Scientist: The target is a HEPN domain-containing protein, and the site is a mostly helical surface. The binder is a nanobody, numbered sequentially along its chain rather than by an antibody scheme.

The target sequence is: MDNSLLDYCNEMASITSSYPDLQNRNIVGRAYYHAFHHAKFHLDSRLDWIQTTTKGGVHMQLYSKLKGYDKEVSSITKLNAEKLYSKLNALKKLRTRADYKLESVITKEIANFSIEESKRISELFIEI

The starting nanobody is: EVQLVESGGGLVQAGGSLRLSCVASGIISDDDFVAWYRQPPGNERDWVATILDENTLYADSVKGRFTVSRDNAKNTLYLQMNSLEPEDTATYYCWDSDRKIWGQGTLVTVSS

In silico complex, binder last:
């Protein structure tokens, strides 16, 4: 498991920048990709996900499996799937805001939230 | 236009509890990053707690004592404050970062 993106986010968060909004947007984006990459890796390779009927790209397929969890997902409980979905979806919302809502300010607190939730997602896979 | 109105502040003795409310005049969705801040007398506003969907984060100074929650049907954000200490004395504000709006604040005074 590669934590380099989350390590990068922590280093960036510790540095004073002349462009704090842009720095925070980058942190939000990297924290999301770290969390998504870890989830996809573990769900695809370790937890024996079965093929979904949901159409769309890899992000949509992952979220559809987690949101609509049923007994065909053999290695993760419904409670853990719901918890993972909630955390990933929150990070995705913040990443979408950081990428597309340039009028919004991405505060240090938002960036720290993204880092912490990304860390919690990685920790969830250690426990299961 | 969305406005935020805080209420529930007051005078309480150390060890006591208060529940603050932040009512929005417009619709607040689960997509909004909303937070509680506080401004102690003579100091800057400090972040207290954040909620996005069901996910929460707290400042170290309030972790385990404060709980943030949301009731979307009422467009209301709550802050449950337990085991209050004199250091928690401040004007408490709710903040919607997406709309860049603050509430007017509600004063909490914790006496020893």
């Amino acid at each position: 498991m590669d934590n380099s993106l989350l390590d990068y986010c922590n280093e960036m968060a510790s540095i004073t920048s002349s462009y704090p909004d842009l720095q925070n947007r980058n942190i939000v984006g990297r924290a999301y990709y770290h969390a998504f990459h870890h989830a996809k890796f573990h769900l695809d390779s370790r937890l024996d996900w079965i093929q979904t009927t949901t159409k769309g790209g890899v992000h949509m397929q992952l979220y559809s499996k987690l949101k609509g969890y049923d007994k065909e997902v053999s290695s993760i409980t419904k409670l853990n799937a719901e918890k993972l979905y909630s955390k990933l979806n929150a990070l995705k919302k913040l990443r979408t805001r950081a990428d597309y809502k340039l009028e919004s300010v991405i505060t240090k607190e938002i960036a720290n939230f993204s880092i912490e939730e990304s860390k919690r997602i990685s920790e969830l896979f250690i426990e299961i | 236009e969305v406005q935020l109105v805080e209420s529930g502040g007051g005078l309480v003795q150390a060890g006591g509890s208060l529940r603050l409310s932040c009512v929005a005049s417009g619709i607040i969705s689960d997509d909004d990053f909303v937070a509680w801040y506080r401004q102690p007398p003579g100091n800057e506003r400090d972040w207290v707690a954040t909620i996005l969907d069901e996910n929460t984060l707290y400042a170290d100074s309030v972790k385990g004592r404060f709980t943030v929650s949301r009731d979307n049907a009422k467009n209301t954000l709550y802050l449950q404050m337990n085991s209050l200490e004199p250091e928690d004395t401040a004007t408490y504000y709710c903040w919607d970062s997406d709309r860049k709006i603050w509430g007017q604040g509600t004063l909490v005074t914790v006496s020893s």

Colleague: Every structure and effect we discuss comes from a computational prediction, with nothing measured. We compare each variant with the parent, meaning the best design so far.

Scientist: In the binder's CDR1 loop, D30 grazes target K93, while F33 rests against target L94, I110 and F113. Would D30G+F33D make a stronger or weaker binder?

Colleague: Far weaker, by prediction, with no reliable pose. Putting a carboxylate against a hydrophobic patch is probably costly, though glycine may also loosen the loop, and the two effects cannot be separated.

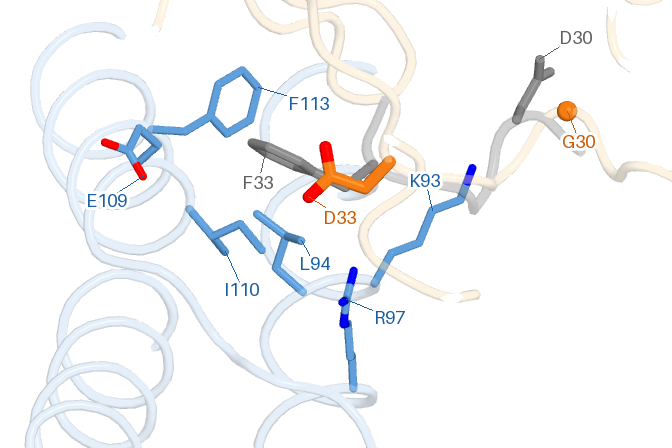
D30G+F33D is overlaid on the parent's pose near target K93, L94, I110 and F113, with old side chains gray, new ones orange and target residues blue. These views use one predicted model apiece and draw its polar contacts as dashes; the text counts only contacts that most of the models share.

Scientist: In CDR2, binder L57 lies against target F113 and E116. What is your verdict on L57N?

Colleague: Neutral; predicted binding is flat, and the parent stays. Asparagine touches the same two residues, which suggests that this position does not need a hydrophobic side chain.

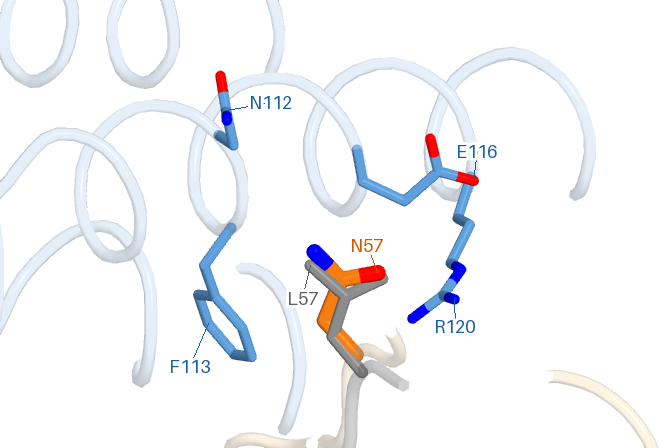
L57N is shown beside target N112, F113, E116 and R120.

Scientist: Binder E54, also in CDR2, only brushes target S86. Does the nanobody attach better after E54W?

Colleague: No, it is predicted to attach less well, and its placement becomes uncertain. The slight original contact does not explain that, though the added bulk or lost charge might matter.

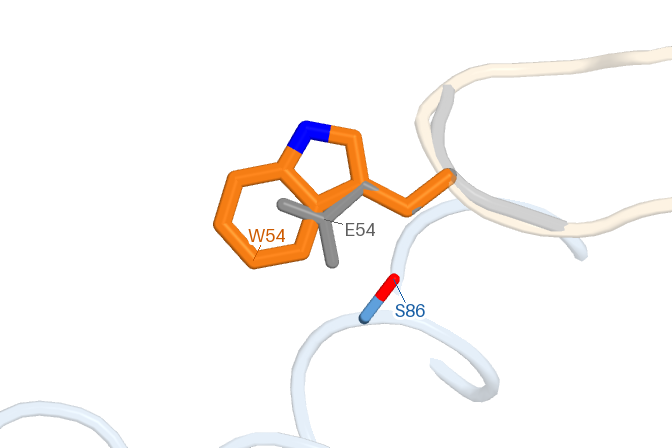
E54W appears next to target S86.

Scientist: Binder N55 in CDR2 hydrogen-bonds to target S86 and sits against K87, F113 and E117. Binder D98 in CDR3 forms salt bridges with target R97 and K101 and a hydrogen bond to S104. Is N55D+D98W an improvement on the parent?

Colleague: No, a predicted step backward, without a dependable pose. Aspartate may be repelled by target E117, and tryptophan cannot keep the salt bridges. Either could be responsible.

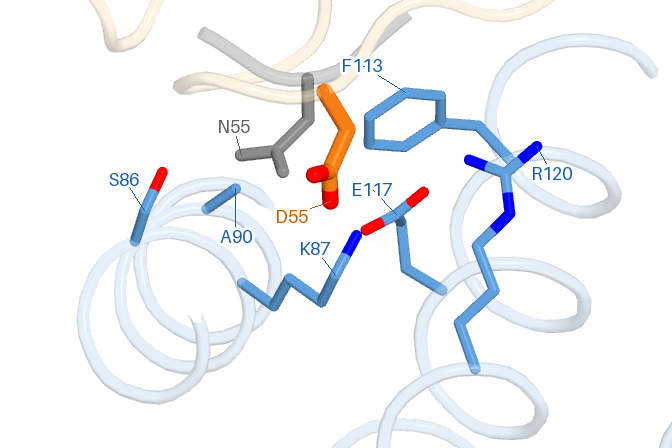
N55D is overlaid on the parent's pose near target S86, K87, F113 and E117.

Scientist: Binder D31 in CDR1 and D53 in CDR2 both lean on target K93 and form salt bridges with it. Does D31N+D53T bind less or more avidly?

Colleague: Less avidly, in the prediction, and the new contacts are unclear. Removing two negative charges beside that lysine plausibly weakens the attraction.

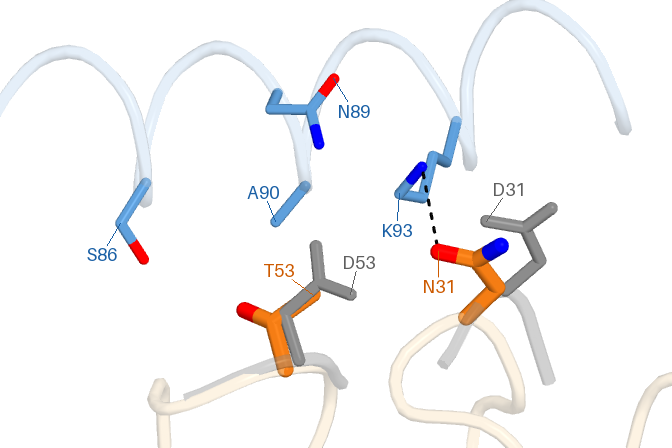
D31N+D53T is shown with target S86, N89, A90 and K93.

Scientist: Would D31L+D53N, replacing those same partners of target K93, give a stronger or weaker binder?

Colleague: Weaker, as modelled, again with no settled placement. Both variants suggest that target K93 favors a nearby acid, but neither tells us which aspartate matters.

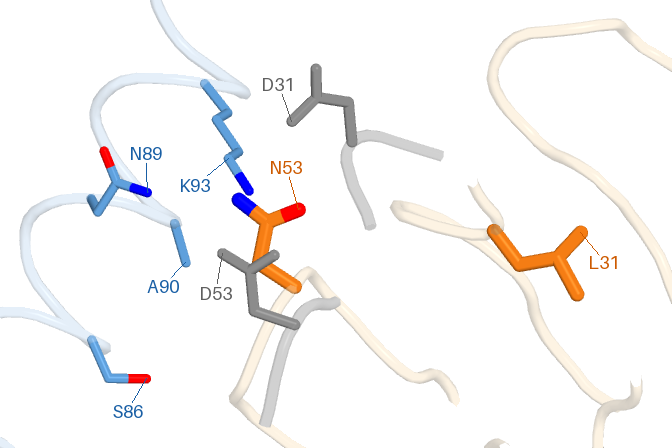
D31L+D53N is overlaid on the parent's pose near target S86, N89, A90 and K93.

Scientist: Binder S97 in CDR3 hydrogen-bonds to target R97 through its backbone and side chain, while binder L57 touches target F113 and E116. What verdict would you give L57N+S97D?

Colleague: Favorable; predicted binding goes up, and this becomes the parent. Binder D97 forms a salt bridge with target R97, and binder N57 keeps the leucine's neighbors. Hydrogen bonds from binder Y37 to target E109 and from binder K100 to the target E103 backbone are lost. Since L57N alone is neutral, the new charge pair probably supplies the gain.

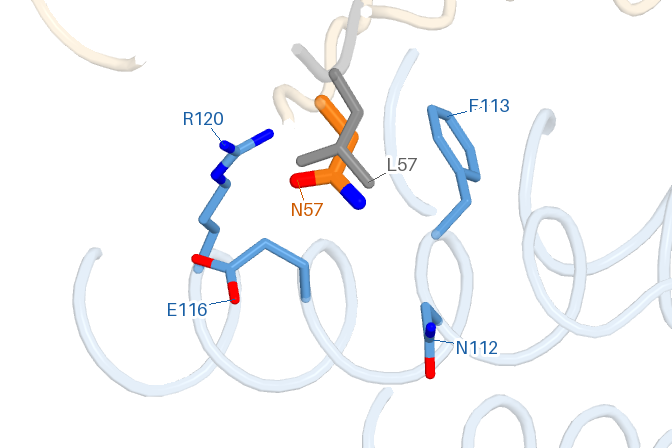
L57N from this pair is shown with target N112, F113, E116 and R120.

Scientist: With binder D97 now paired with target R97, does the nanobody attach better after D97I?

Colleague: No, it is expected to attach far less well, and no trustworthy pose emerges. Isoleucine offers arginine neither aspartate's charge nor serine's hydroxyl, which may explain the loss.

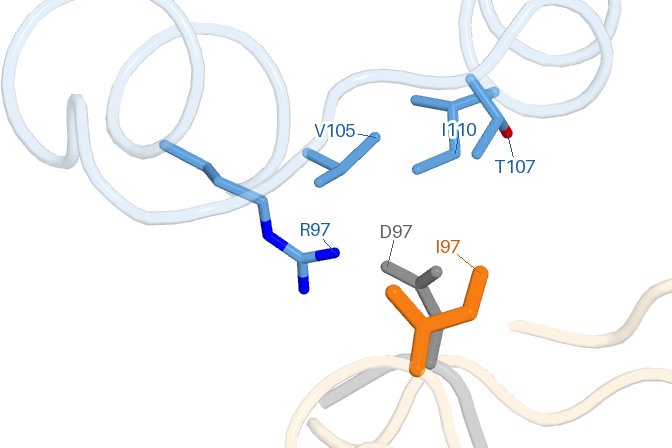
D97I appears among target R97, V105, T107 and I110.

Scientist: In this parent, binder D53 hydrogen-bonds to target S86, and binder K100 in CDR3 skims target S104 and V105. Is D53A+K100R an improvement?

Colleague: Yes, a predicted improvement, and both replacements carry forward. Binder A53 only grazes target S86, binder R100 sits near the like-charged target R97, and binder L52 gains contact with target K93. That extra packing may help, but the contacts do not readily explain the gain.

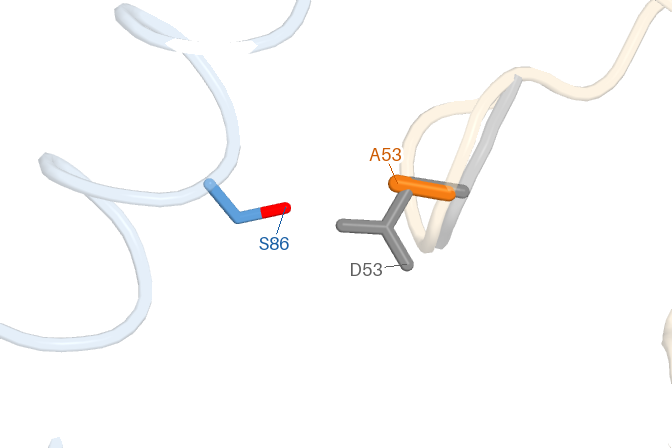
D53A is shown beside target S86.

Scientist: Binder L52 in CDR2 nestles among target A90, K93, L94 and F113, and binder D98 now has a salt bridge to target K93. Would L52G+D98S be stronger or weaker?

Colleague: Far weaker, by prediction, with no convincing arrangement of the complex. Glycine presumably leaves a hollow over the hydrophobic patch, while serine gives up a charge pair. Their separate shares are unknown.

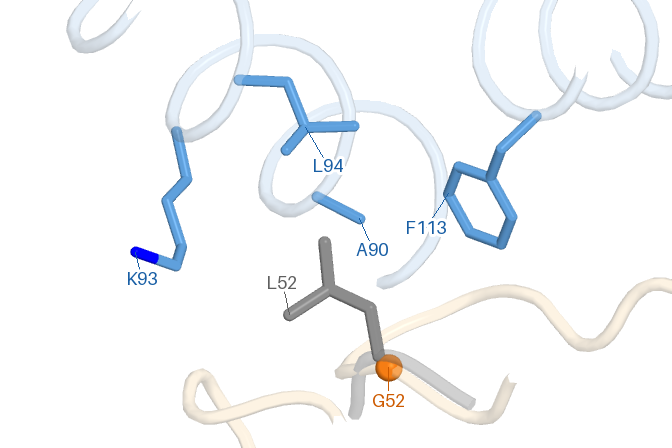
L52G is overlaid on the parent's pose among target A90, K93, L94 and F113.

Scientist: What is the verdict on L52F alone, among those same four target residues?

Colleague: Strongly unfavorable; computed binding falls a long way. Phenylalanine still touches all four, but contacts shift around it. Binder D31 gains a salt bridge to target K93 and moves its backbone hydrogen bond from there to target R97. Binder D98 loses its bridge to target K93, and binder R100 is no longer near target R97. The rigid ring may fit awkwardly, though these exchanges hardly account for so large a drop.

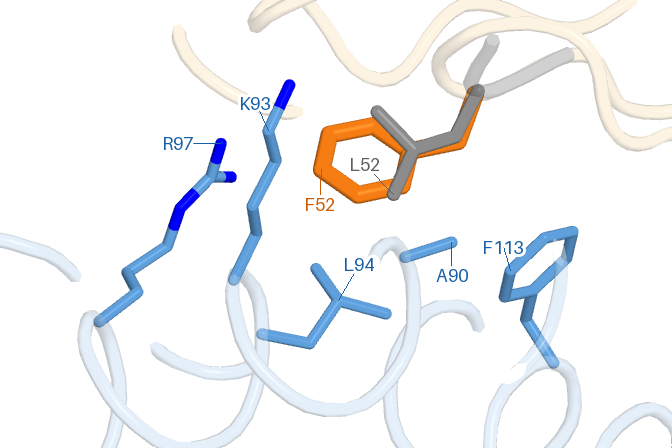
L52F is shown with target A90, K93, L94, R97 and F113.

Scientist: Does the nanobody attach better with L52M in that same spot?

Colleague: Yes, it is predicted to attach better, and this becomes the parent. Methionine keeps all four neighbors, while binder D31 gains a salt bridge to target K93 and binder E54 a hydrogen bond to target S86. A flexible, unbranched chain may fill the space while letting nearby polar groups settle.

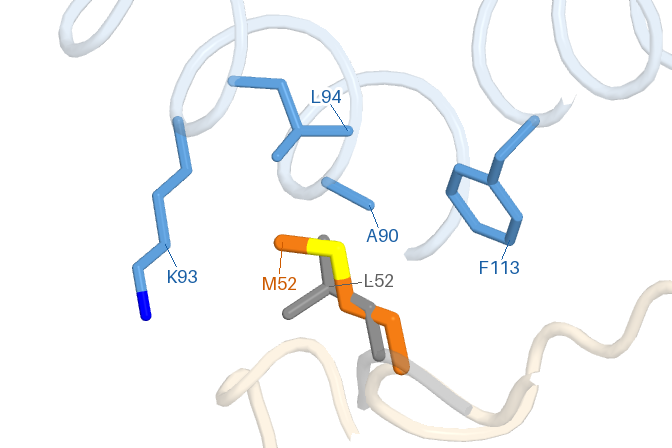
L52M appears among target A90, K93, L94 and F113.

Scientist: Binder D32 in CDR1 has a salt bridge with target K93. Is D32E an improvement on the parent?

Colleague: No, roughly equal in the prediction, so aspartate stays. The longer glutamate makes only glancing contact with the lysine. Perhaps the other nearby acids make this bridge dispensable.

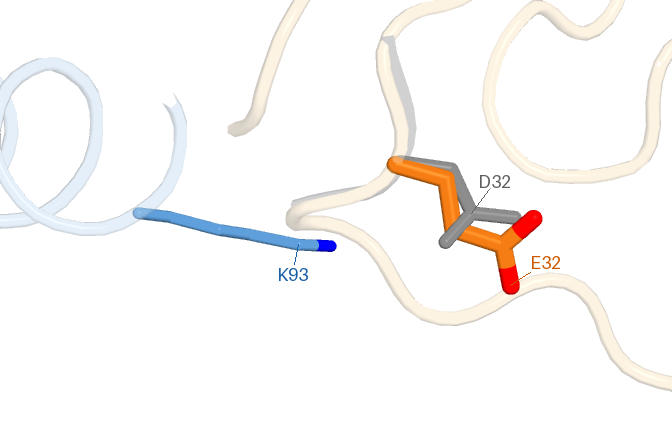
D32E is shown next to target K93.

Scientist: Binder M52 lies against target A90, K93, L94 and F113. Does M52W bind less or more avidly?

Colleague: Far less avidly, as modelled, and its pose is unresolved. Together with the phenylalanine result, this suggests a space that suits aliphatic chains but cannot comfortably take an aromatic ring.

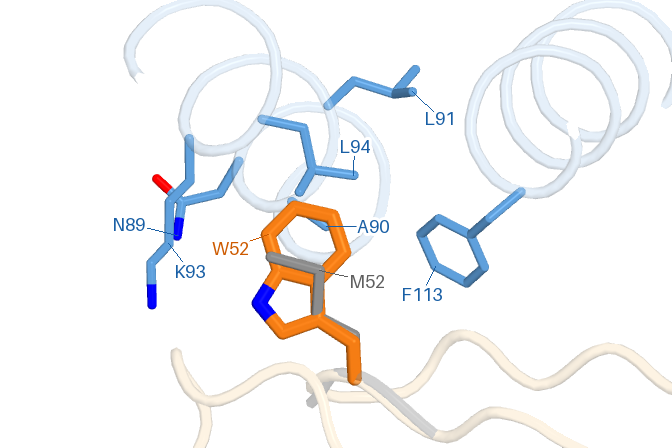
M52W is overlaid on the parent's pose near target A90, K93, L94 and F113.

Scientist: Binder F33 now covers target L94, E109, I110 and F113, whereas binder R100 just reaches target V105. Would F33L+R100S be stronger or weaker?

Colleague: Weaker, by prediction. Leucine retains only target L94, and serine has no steady partner. Binder N57 also shifts from target E116 to F113. Reduced coverage of the hydrophobic patch is a likely cause, although the pair does not isolate it.

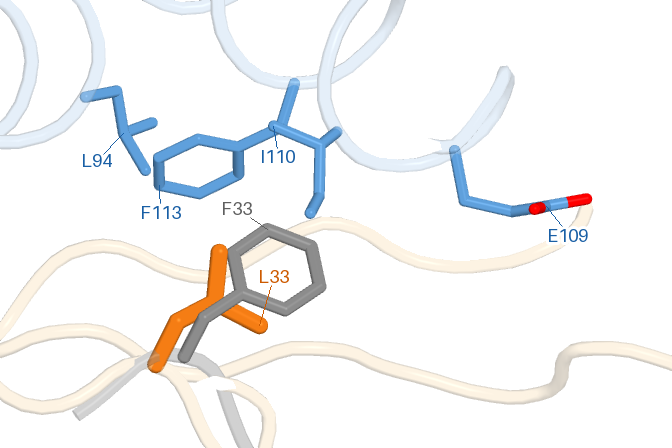
F33L is shown with target L94, E109, I110 and F113.

Scientist: What verdict would you give R100K, restoring lysine where the binder's arginine brushes target V105?

Colleague: Neutral; predicted binding is flat, and arginine stays. The lysine sits near the like-charged target R97, which gains a salt bridge from binder D98. Either base seems acceptable, hinting that D53A drives the earlier paired gain, though the parent has changed since then.

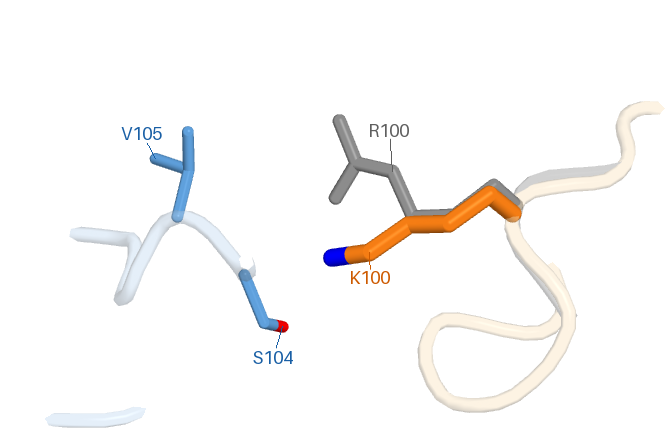
R100K appears beside target S104 and V105.

Scientist: Take binder F33 on the hydrophobic patch and binder R100 beside target V105 again. Does the nanobody attach better after F33K+R100W?

Colleague: No, it is predicted to attach far less well, with no credible pose. Burying lysine's charge where the ring sits is probably costly, but the bulky tryptophan could contribute too.

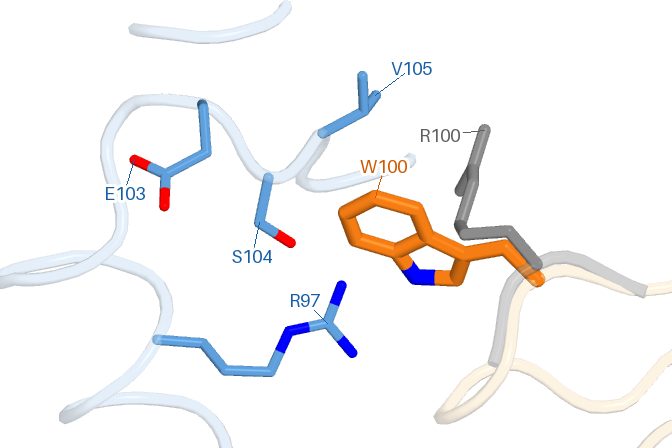
R100W is overlaid on the parent's pose near target R97, E103, S104 and V105.

Scientist: Which design is best overall?

Colleague: The one carrying L52M+D53A+L57N+S97D+K100R. It is predicted to bind far better than the starting nanobody, and its interface is modelled with confidence.

Its sequence is: EVQLVESGGGLVQAGGSLRLSCVASGIISDDDFVAWYRQPPGNERDWVATIMAENTNYADSVKGRFTVSRDNAKNTLYLQMNSLEPEDTATYYCWDDDRRIWGQGTLVTVSS

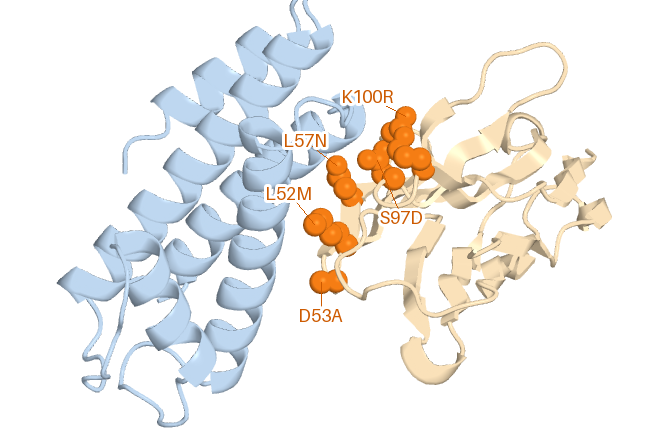
The whole final complex shows the target in pale blue and the binder in pale orange, with side chains that differ from the start as orange spheres.

Scientist: What does this target want from a binder?

Colleague: The predictions favor well-fitted hydrophobic side chains over target L94 and F113, with phenylalanine at binder position 33 and methionine, ahead of leucine, at 52. Around them, they favor acids facing the target's bases: binder D97 for target R97, and binder D31, D32 and D98 for target K93. In the final model, binder N55 also hydrogen-bonds to target S86 and K87, and binder E54 to target S86.

There is more latitude at binder position 57, which takes leucine or asparagine, at 32, which takes either acid, and at 100, which takes lysine or arginine. Alanine suffices at 53. The predictions argue against aromatic rings at binder position 52, tryptophan at 54 and isoleucine at 97. With less certainty, because the replacements come in pairs, they also discourage shrinking or charging position 33, putting glycine at 52, and stripping away the acids around target K93.